# Substitutions in a nanobody designed against ThiS

The target was the bacterial thiamine biosynthesis protein ThiS: MRVIVNGEQREVSAASVDALLAELDYEGSHFAIALNYDVVPKSRWAETRLKAGDEIEIITPRQGG

The starting binder was a nanobody of 116 residues: QVQLQESGGGLVQPGGSLRLSCAASGDVSSIEVMGWYRQSPGKQRELVATILLGPGPDHVYSVKGRFTISRENAKNAWYLQMNSLKPEDTGVYYCHALDNNDEQSWGQGTQVTVSS

Folding the sequences together gives this model.
Amino acid sequence: MRVIVNGEQREVSAASVDALLAELDYEGSHFAIALNYDVVPKSRWAETRLKAGDEIEIITPRQGG
Amino acid sequence: QVQLQESGGGLVQPGGSLRLSCAASGDVSSIEVMGWYRQSPGKQRELVATILLGPGPDHVYSVKGRFTISRENAKNAWYLQMNSLKPEDTGVYYCHALDNNDEQSWGQGTQVTVSS
């Protein structure tokens, strides 16, 4: 499905927020996630489903390395 | 539990600036995410800006470049600086916090009206 991650369109296979983080190789545990302009608490990442056109902001110190 | 109270809302002309303040009390040391949301008439409440408090440096996200979030080191207050305001920025602004148990806290909201 096509989604927008950090302002860029991506084709992803992930169907949930936690699966998206794994697919994009986000490592570690300290992130904030906004889905469609709403913060998703960490305890809800596995149950939070993605659909085509979703906008995801991954807020992390990790910037290209 | 954390309790939040907004202030600084009001009526402002297009192109003007406004600074919102959020005061936090209670178990403020537990806060991991600070933020601001807004709700326009007939719309869902949406994120405007947020800070992820790190074990290292903080990470800031703002939906619009005209808006800047900042905080006090003591985690007891944070701010939304709004510049170049437009009529579409009219709405109720809520401060928001997540703690280290994933519990959310919300303020009661402060009205911002941008009109000539």

The site ran across the ThiS strand residues A32, A34, D38, V39, E57 and I59, bordered by loops (S29 to F31, Y37, P41, T60 and P61) and the helical K42 and S43. At the outset, the nanobody's framework met ThiS Y37 to V39 and the E57/I59 strand, CDR2 lay between ThiS H30 and P61, and CDR3 covered ThiS P41 to S43.

All structures and binding effects described here were computed, and none was measured at the bench. Each round was made from and compared with the baseline, the best design up to that point. Numbering is sequential along each chain, not by an antibody scheme, and residues belong to the nanobody unless assigned to ThiS or the target.

## 1. L52H + P55S + D102F + Q104E

In CDR2, L52 packed against ThiS H30, F31, A32 and I59, and P55 against ThiS H30. In CDR3, Q104 rested on ThiS P41, while D102 lay along ThiS P41 to S43, hydrogen bonding to the backbone there and to the serine.

The combination was predicted to destabilize the complex severely, and no reliable pose emerged. A polar histidine may have suited the largely nonpolar patch poorly, and phenylalanine could not reproduce the aspartate's hydrogen bonds, but neither effect was isolated.

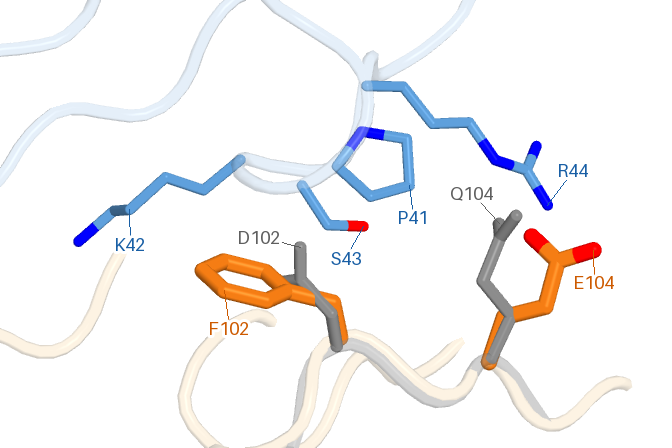
D102F + Q104E laid onto the baseline pose beside ThiS P41 to R44, with old side chains gray, new ones orange and target residues blue. Only one of the repeated predictions is pictured each time, with dashes for its possible hydrogen bonds; a bond that most other predictions lack is treated as absent in the text.

## 2. T50L + G54F

Both CDR2 residues made only glancing contact, T50 with ThiS I59 and G54 with ThiS H30.

By the model, the variant was about as likely to bind as the baseline, which was kept. L50 packed on ThiS I59, and F54 on ThiS H30 and F31. However, L52 and L53 lost their hold on ThiS H30, and H96 left ThiS V39, so gains and losses probably cancelled.

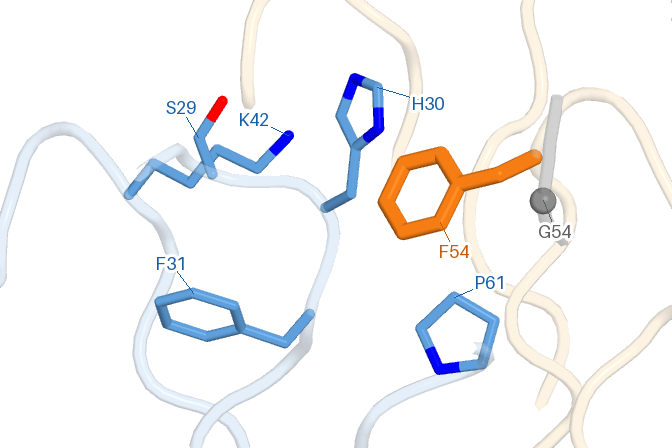
G54F near ThiS S29, H30 and F31.

## 3. G54F + D102S

This round enlarged G54, at the edge of ThiS H30, and shortened D102, the hydrogen-bonding partner of ThiS K42 and S43.

Binding became far less likely by the model, which could not place the nanobody with confidence. Since G54F had been tolerated alongside T50L, suspicion fell on the loss of the aspartate in this setting.

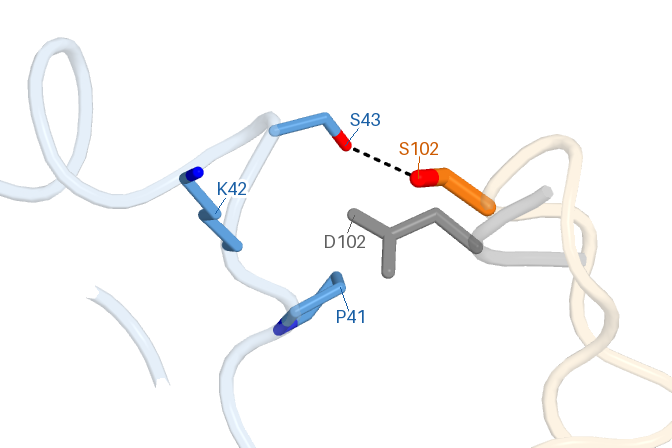
D102S beside ThiS P41, K42 and S43.

## 4. L52F + P55R + H96F + D102G

L52 and P55 shared contact with ThiS H30, H96 packed on ThiS V39, and D102 held the segment from ThiS P41 to S43.

A large destabilization was predicted, with no trustworthy pose. Glycine removed the side chain that bonded to the target, and the larger residues may have crowded their sites, although their contributions could not be separated.

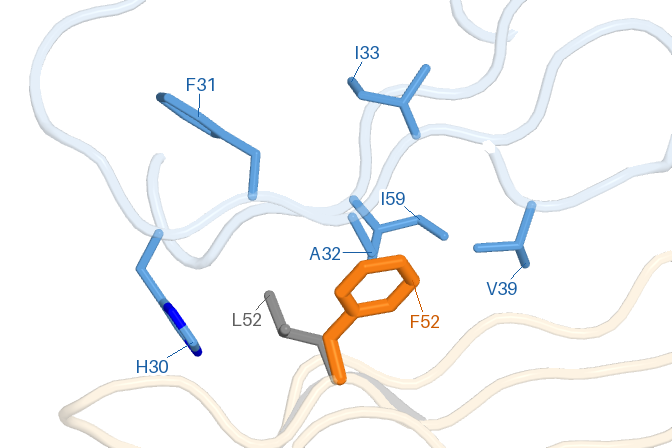
L52F laid onto the baseline pose near ThiS H30, F31, A32 and I59.

## 5. G54S + L98K

G54 only brushed ThiS H30, whereas L98 in CDR3 packed against ThiS P41.

The variant was much less likely to bind, by the model, and its position was unresolved. Lysine plausibly fared badly because it brought a charge to a nonpolar proline ring, close to the target's own K42.

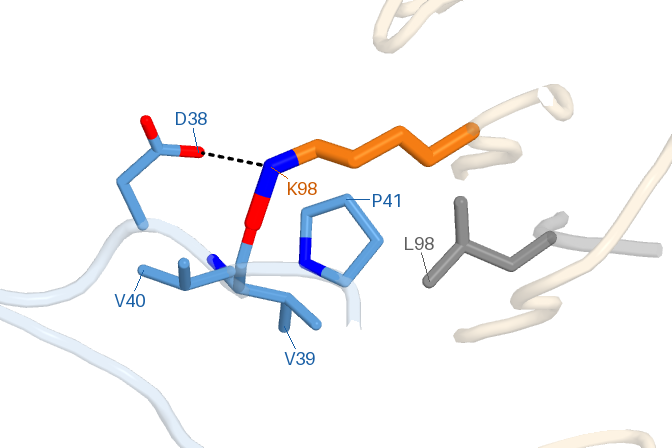
L98K near ThiS V39, V40 and P41.

## 6. L53S + G54S

L53 hydrogen bonded to ThiS H30 through its backbone, and the adjacent G54 grazed the same residue.

Predicted stability was essentially unchanged, and the baseline stood. S53 made no lasting contact, and S54 just reached ThiS P61. L52 and P55 left ThiS H30, while V33 gained ThiS A32 and T50 gained ThiS I59, apparently in compensation. The tolerance of S54 here pointed further to L98K as the liability in round 5.

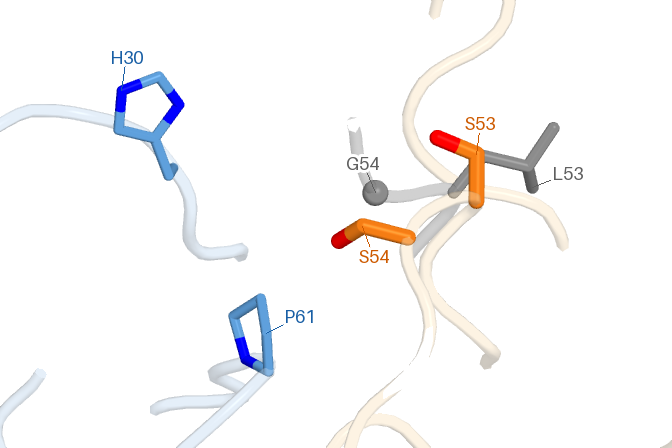
L53S + G54S with ThiS H30 and P61.

## 7. G54F + N101D + D102S

The substitutions of round 3, beside ThiS H30 and S43, were joined by one at N101, a CDR3 residue without a steady partner.

Together they were predicted to destabilize the complex greatly, leaving no dependable pose. Moving the negative charge one position along the loop evidently did not make up for D102 in this background.

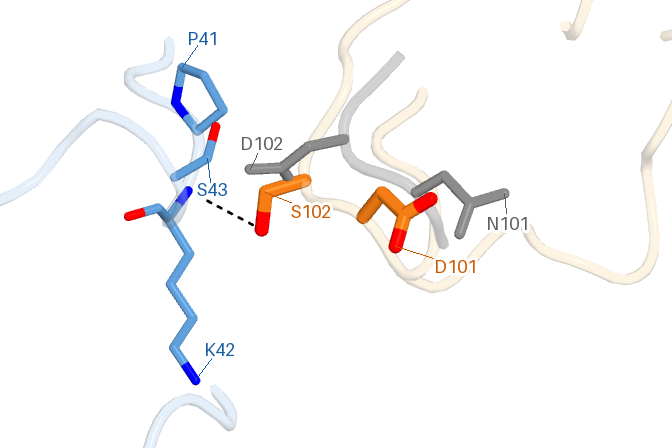
N101D + D102S near ThiS P41, K42 and S43.

## 8. L52G + L53F + H59R + D102V

L52 packed across ThiS H30 to A32 and I59, L53 bonded to ThiS H30, and H59 lay on ThiS T60 and P61. D102 engaged ThiS P41 to S43.

The model made binding far less likely and settled on no arrangement. Removing the leucine side chain at 52 probably left a gap over the target's strands, though any of the other substitutions could have contributed.

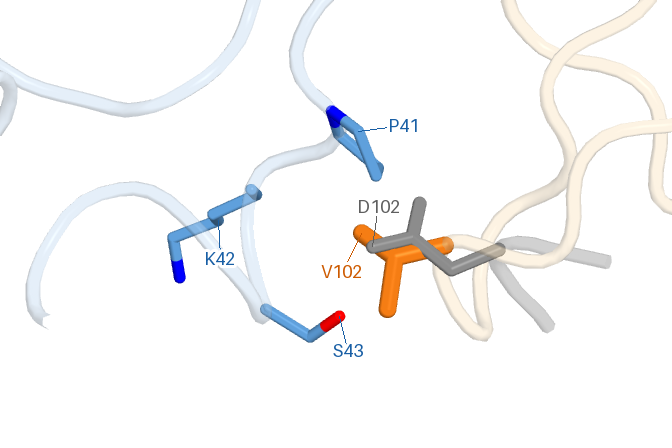
D102V beside ThiS P41, K42 and S43.

## 9. L53T + D102I

L53 reached ThiS H30 through its backbone, and D102 hydrogen bonded to ThiS K42 and S43.

The pair was predicted neither to stabilize nor to destabilize the complex appreciably, and was not carried forward. T53 kept the backbone bond. I102 only skimmed ThiS S43, but N101 now packed on ThiS K42, perhaps offsetting the loss. The aspartate's bonds were therefore not indispensable, and could not alone explain the earlier results.

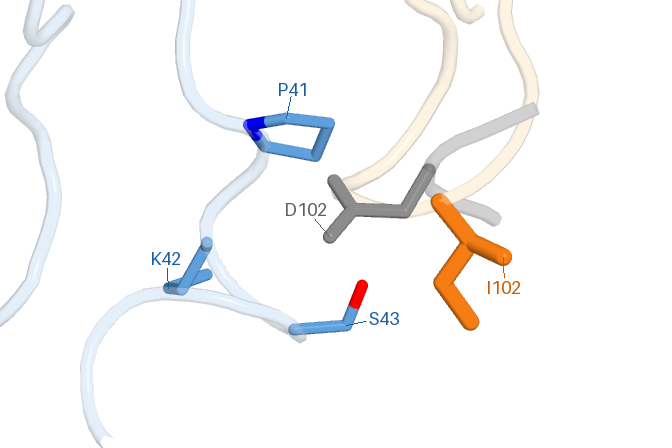
D102I beside ThiS P41, K42 and S43.

## 10. V33I + G54F + P57Y + L98V

V33 in CDR1 and P57 in CDR2 had no steady contacts. G54 grazed ThiS H30, and L98 packed on ThiS P41.

This set was predicted to stabilize the complex and became the baseline. The pose shifted, with Y57 lying against ThiS H30 and P61 to Q63, F54 on ThiS H30 and F31, and I33 on ThiS A32. V98 only brushed ThiS V39. L52 exchanged ThiS H30 and F31 for T60 and P61, T50 packed on ThiS I59, and L53 lost its backbone bond. The aromatic rings probably helped by covering both target loops, but no single substitution could be credited.

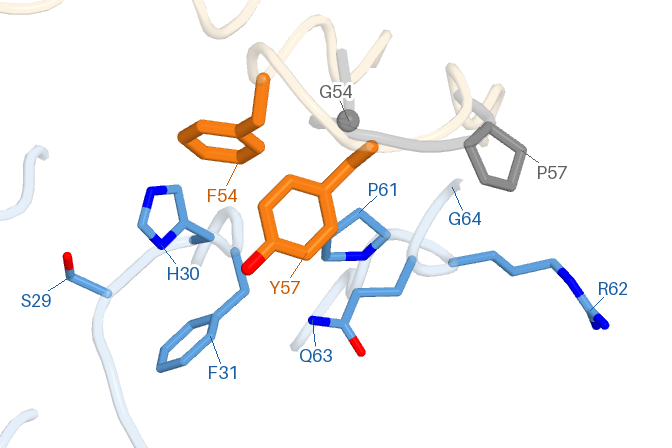
P57Y + G54F near ThiS H30, F31 and P61 to Q63, with the old binder laid onto the new pose.

## 11. I33M + Y57W + D102W

I33 now packed on ThiS A32, and Y57 on ThiS H30 and P61 to Q63. D102 still bonded to ThiS K42 and S43.

Predicted stability fell sharply, and no credible pose remained. Each replacement was longer or bulkier than its predecessor, so crowding was a possible cause.

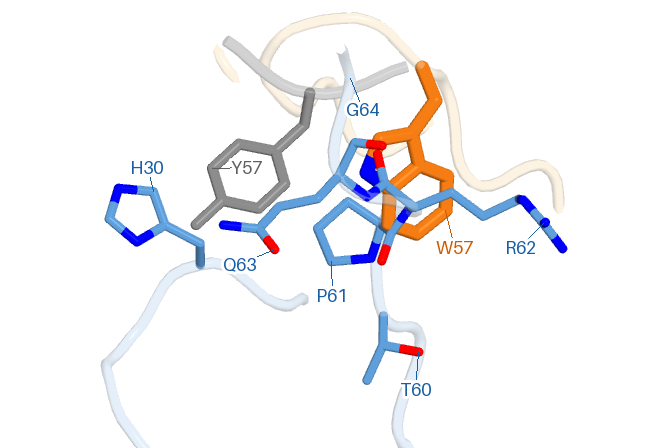
Y57W laid onto the baseline pose near ThiS H30 and T60 to G64.

## 12. L52R + D102E + Q104Y

L52 covered ThiS A32 and I59 to P61. D102 and Q104 both touched ThiS P41, with D102 also bonding to ThiS K42 and S43.

By the model, this variant was far less likely to bind and could not be positioned reliably. Arginine would have placed a charge on a nonpolar patch, and glutamate, although still acidic, may have overreached the aspartate's partners.

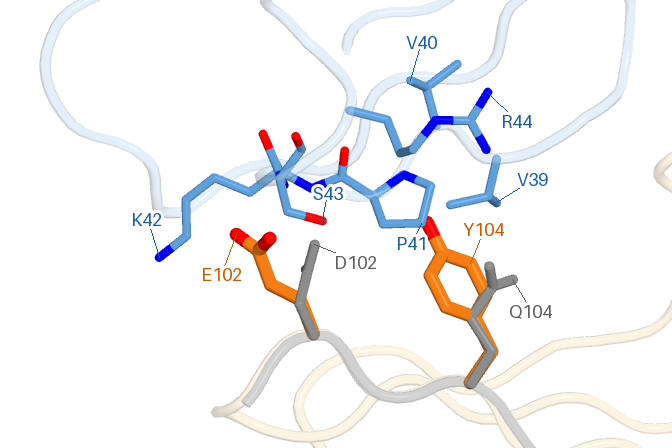
D102E + Q104Y laid onto the baseline pose near ThiS P41, K42 and S43.

## 13. I31L + T50L + D102S

I31 in CDR1 had no steady partner, T50 packed on ThiS I59, and D102 lay along ThiS P41 to S43.

The model rated this variant more likely to bind, and all three substitutions entered the baseline. L31 stayed clear of the target, L50 packed on ThiS I59, and S102 packed on ThiS S43 and bonded to its backbone. L52 regained ThiS F31, and H59 and Y61 gained packing on ThiS P61 and E57, respectively. I33 left ThiS A32, Y57 left ThiS H30, and D58 lost a backbone bond to ThiS R62. Given rounds 3 and 7, serine at 102 seemed to depend on its background, perhaps on firmer CDR2 packing.

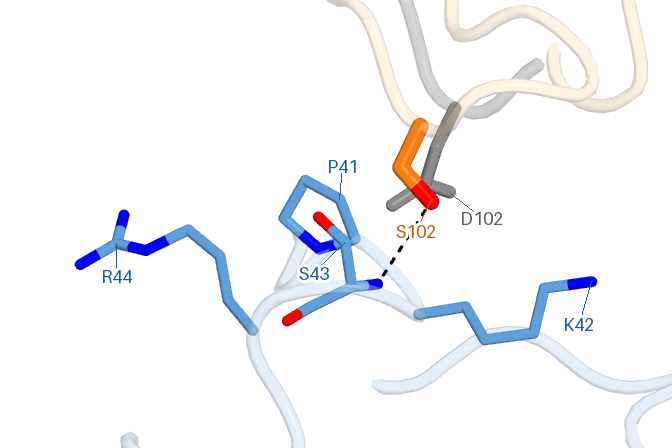
D102S beside ThiS P41 to R44.

## 14. L50Y + F54K + H59T

L50 packed on ThiS I59, and F54 on ThiS H30 and P61. H59 lay along ThiS T60 to R62 and bonded to the backbone of ThiS T60.

Strong destabilization was predicted, without a convincing pose. Tyrosine may have been too large at 50, while the other substitutions removed rings that had packed on the target's loops.

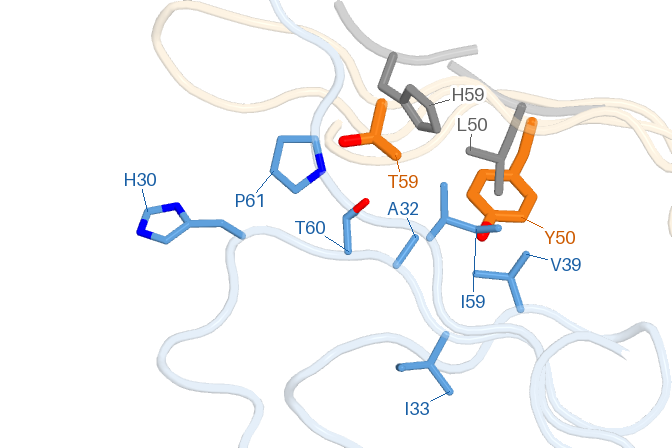
L50Y + H59T near ThiS A32, I59, T60 and P61.

## 15. H59E + S102N

Both residues combined packing with a hydrogen bond to the target's backbone, H59 at ThiS T60 and S102 at ThiS S43.

The modelled likelihood of binding dropped steeply, and the pose became uncertain. Glutamate probably could not replace the histidine ring against ThiS P61, although asparagine may also have fitted poorly.

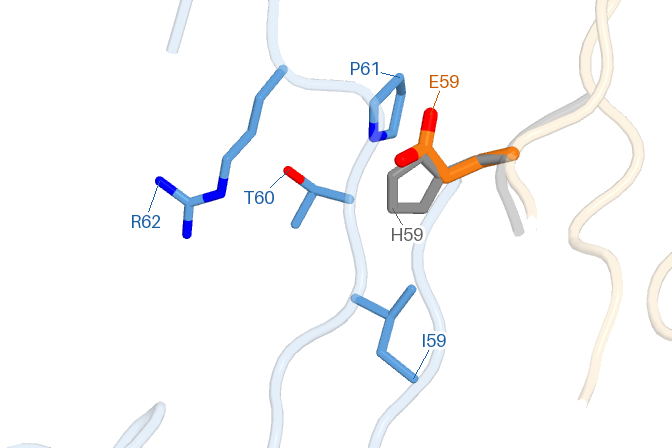
H59E beside ThiS I59 to R62.

## 16. M34A + N101D

Neither M34 in CDR1 nor N101 in CDR3 made steady contact with the target.

The pair was predicted to stabilize the complex and was adopted as the baseline. Neither new residue gained a steady contact, but I33 returned to ThiS A32 and Y37 packed on ThiS V39, while F54 left ThiS P61. Direct contacts did not explain the gain, which may have come from repositioned loops.

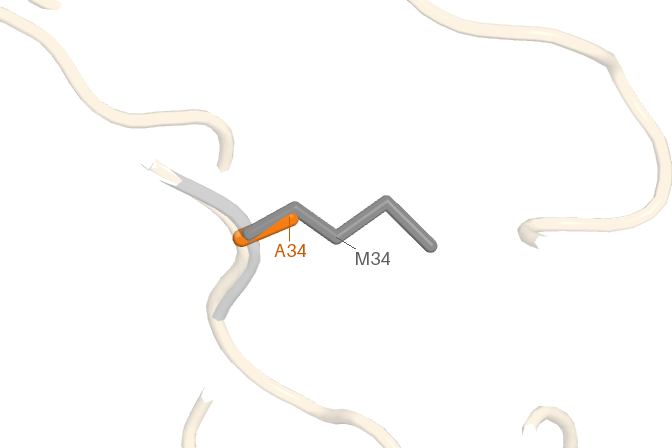
M34A, with no target residue near enough to be drawn.

## 17. E32F + L50V + Y57A

In this baseline, E32 in CDR1 formed a salt bridge with ThiS K42, and L50 packed on ThiS A32 and I59. Y57 packed on ThiS H30 and P61 and bonded to the former's backbone.

The variant was far less likely to bind, by the model. F32 merely grazed ThiS F31, and V50 and A57 had no steady partners. F54 regained ThiS P61, but Y37 lost its packing on ThiS V39. Losing the charge pair while shortening two packing residues probably accounted for the decline.

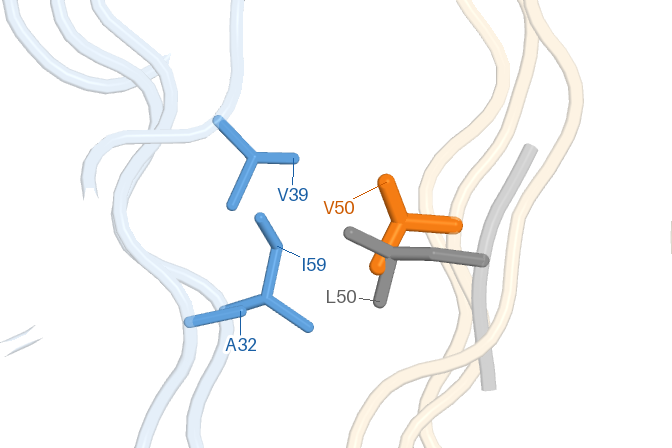
L50V near ThiS A32, V39 and I59.

## 18. L50Y + Y57F + S102T

L50 lay on ThiS A32 and I59, Y57 bridged ThiS H30 and P61, and S102 bonded to the backbone of ThiS S43.

These substitutions were predicted to destabilize the complex heavily, and no secure pose was found. Together with rounds 14 and 17, this suggested that leucine was about the right size at 50, although the lost hydroxyl at 57 or the added methyl at 102 may also have mattered.

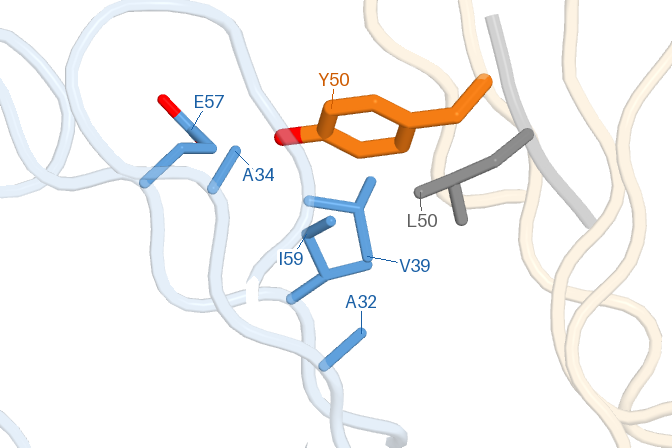
L50Y near ThiS A32, A34, V39, E57 and I59.

## The resulting design and the preferences of ThiS

The best design was that of round 16, carrying I31L + V33I + M34A + T50L + G54F + P57Y + L98V + N101D + D102S. By the model, it was far more likely to bind than the starting nanobody, and its interface was predicted with confidence.

Its sequence was: QVQLQESGGGLVQPGGSLRLSCAASGDVSSLEIAGWYRQSPGKQRELVALILLFPGYDHVYSVKGRFTISRENAKNAWYLQMNSLKPEDTGVYYCHAVDNDSEQSWGQGTQVTVSS

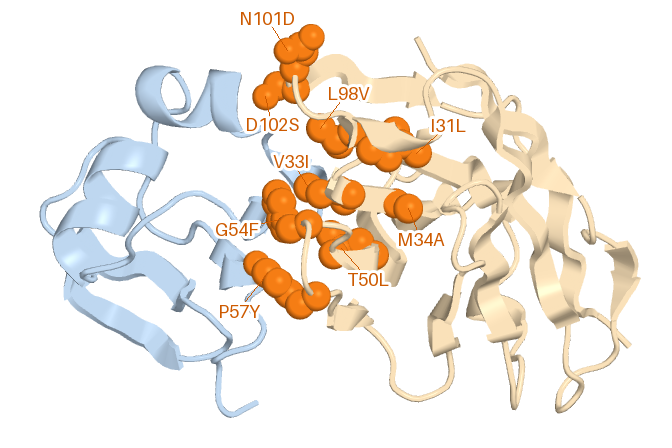
The whole final complex, with ThiS pale blue, the nanobody pale orange and side chains that differ from the start as orange spheres.

The predictions favored medium-sized aliphatic residues over the target's nonpolar center, with I33, L50 and L52 covering ThiS A32 and L50 also reaching ThiS I59. Around them, they favored rings: F54 on ThiS H30 and F31, Y57 between ThiS H30 and P61, and H59 on ThiS T60 and P61. The framework, never varied, supplied a constant foundation, with Y37 bonding to ThiS D38 and V39, L47 pairing backbones with ThiS Y37, and Y61 on ThiS E57 and I59.

At the polar edge, the favored design paired the acidic E32 with ThiS K42 and placed a small serine at 102 against ThiS S43, although that serine was accepted only after the changes of round 10. H96 and Q104 packed on ThiS V39 and P41.

Because substitutions always came in groups, the warnings were inferences. The predictions argued against replacing L52, H59 or Y57, against tyrosine or valine at 50, against lysine at 54 or 98, and against aromatic residues at 102.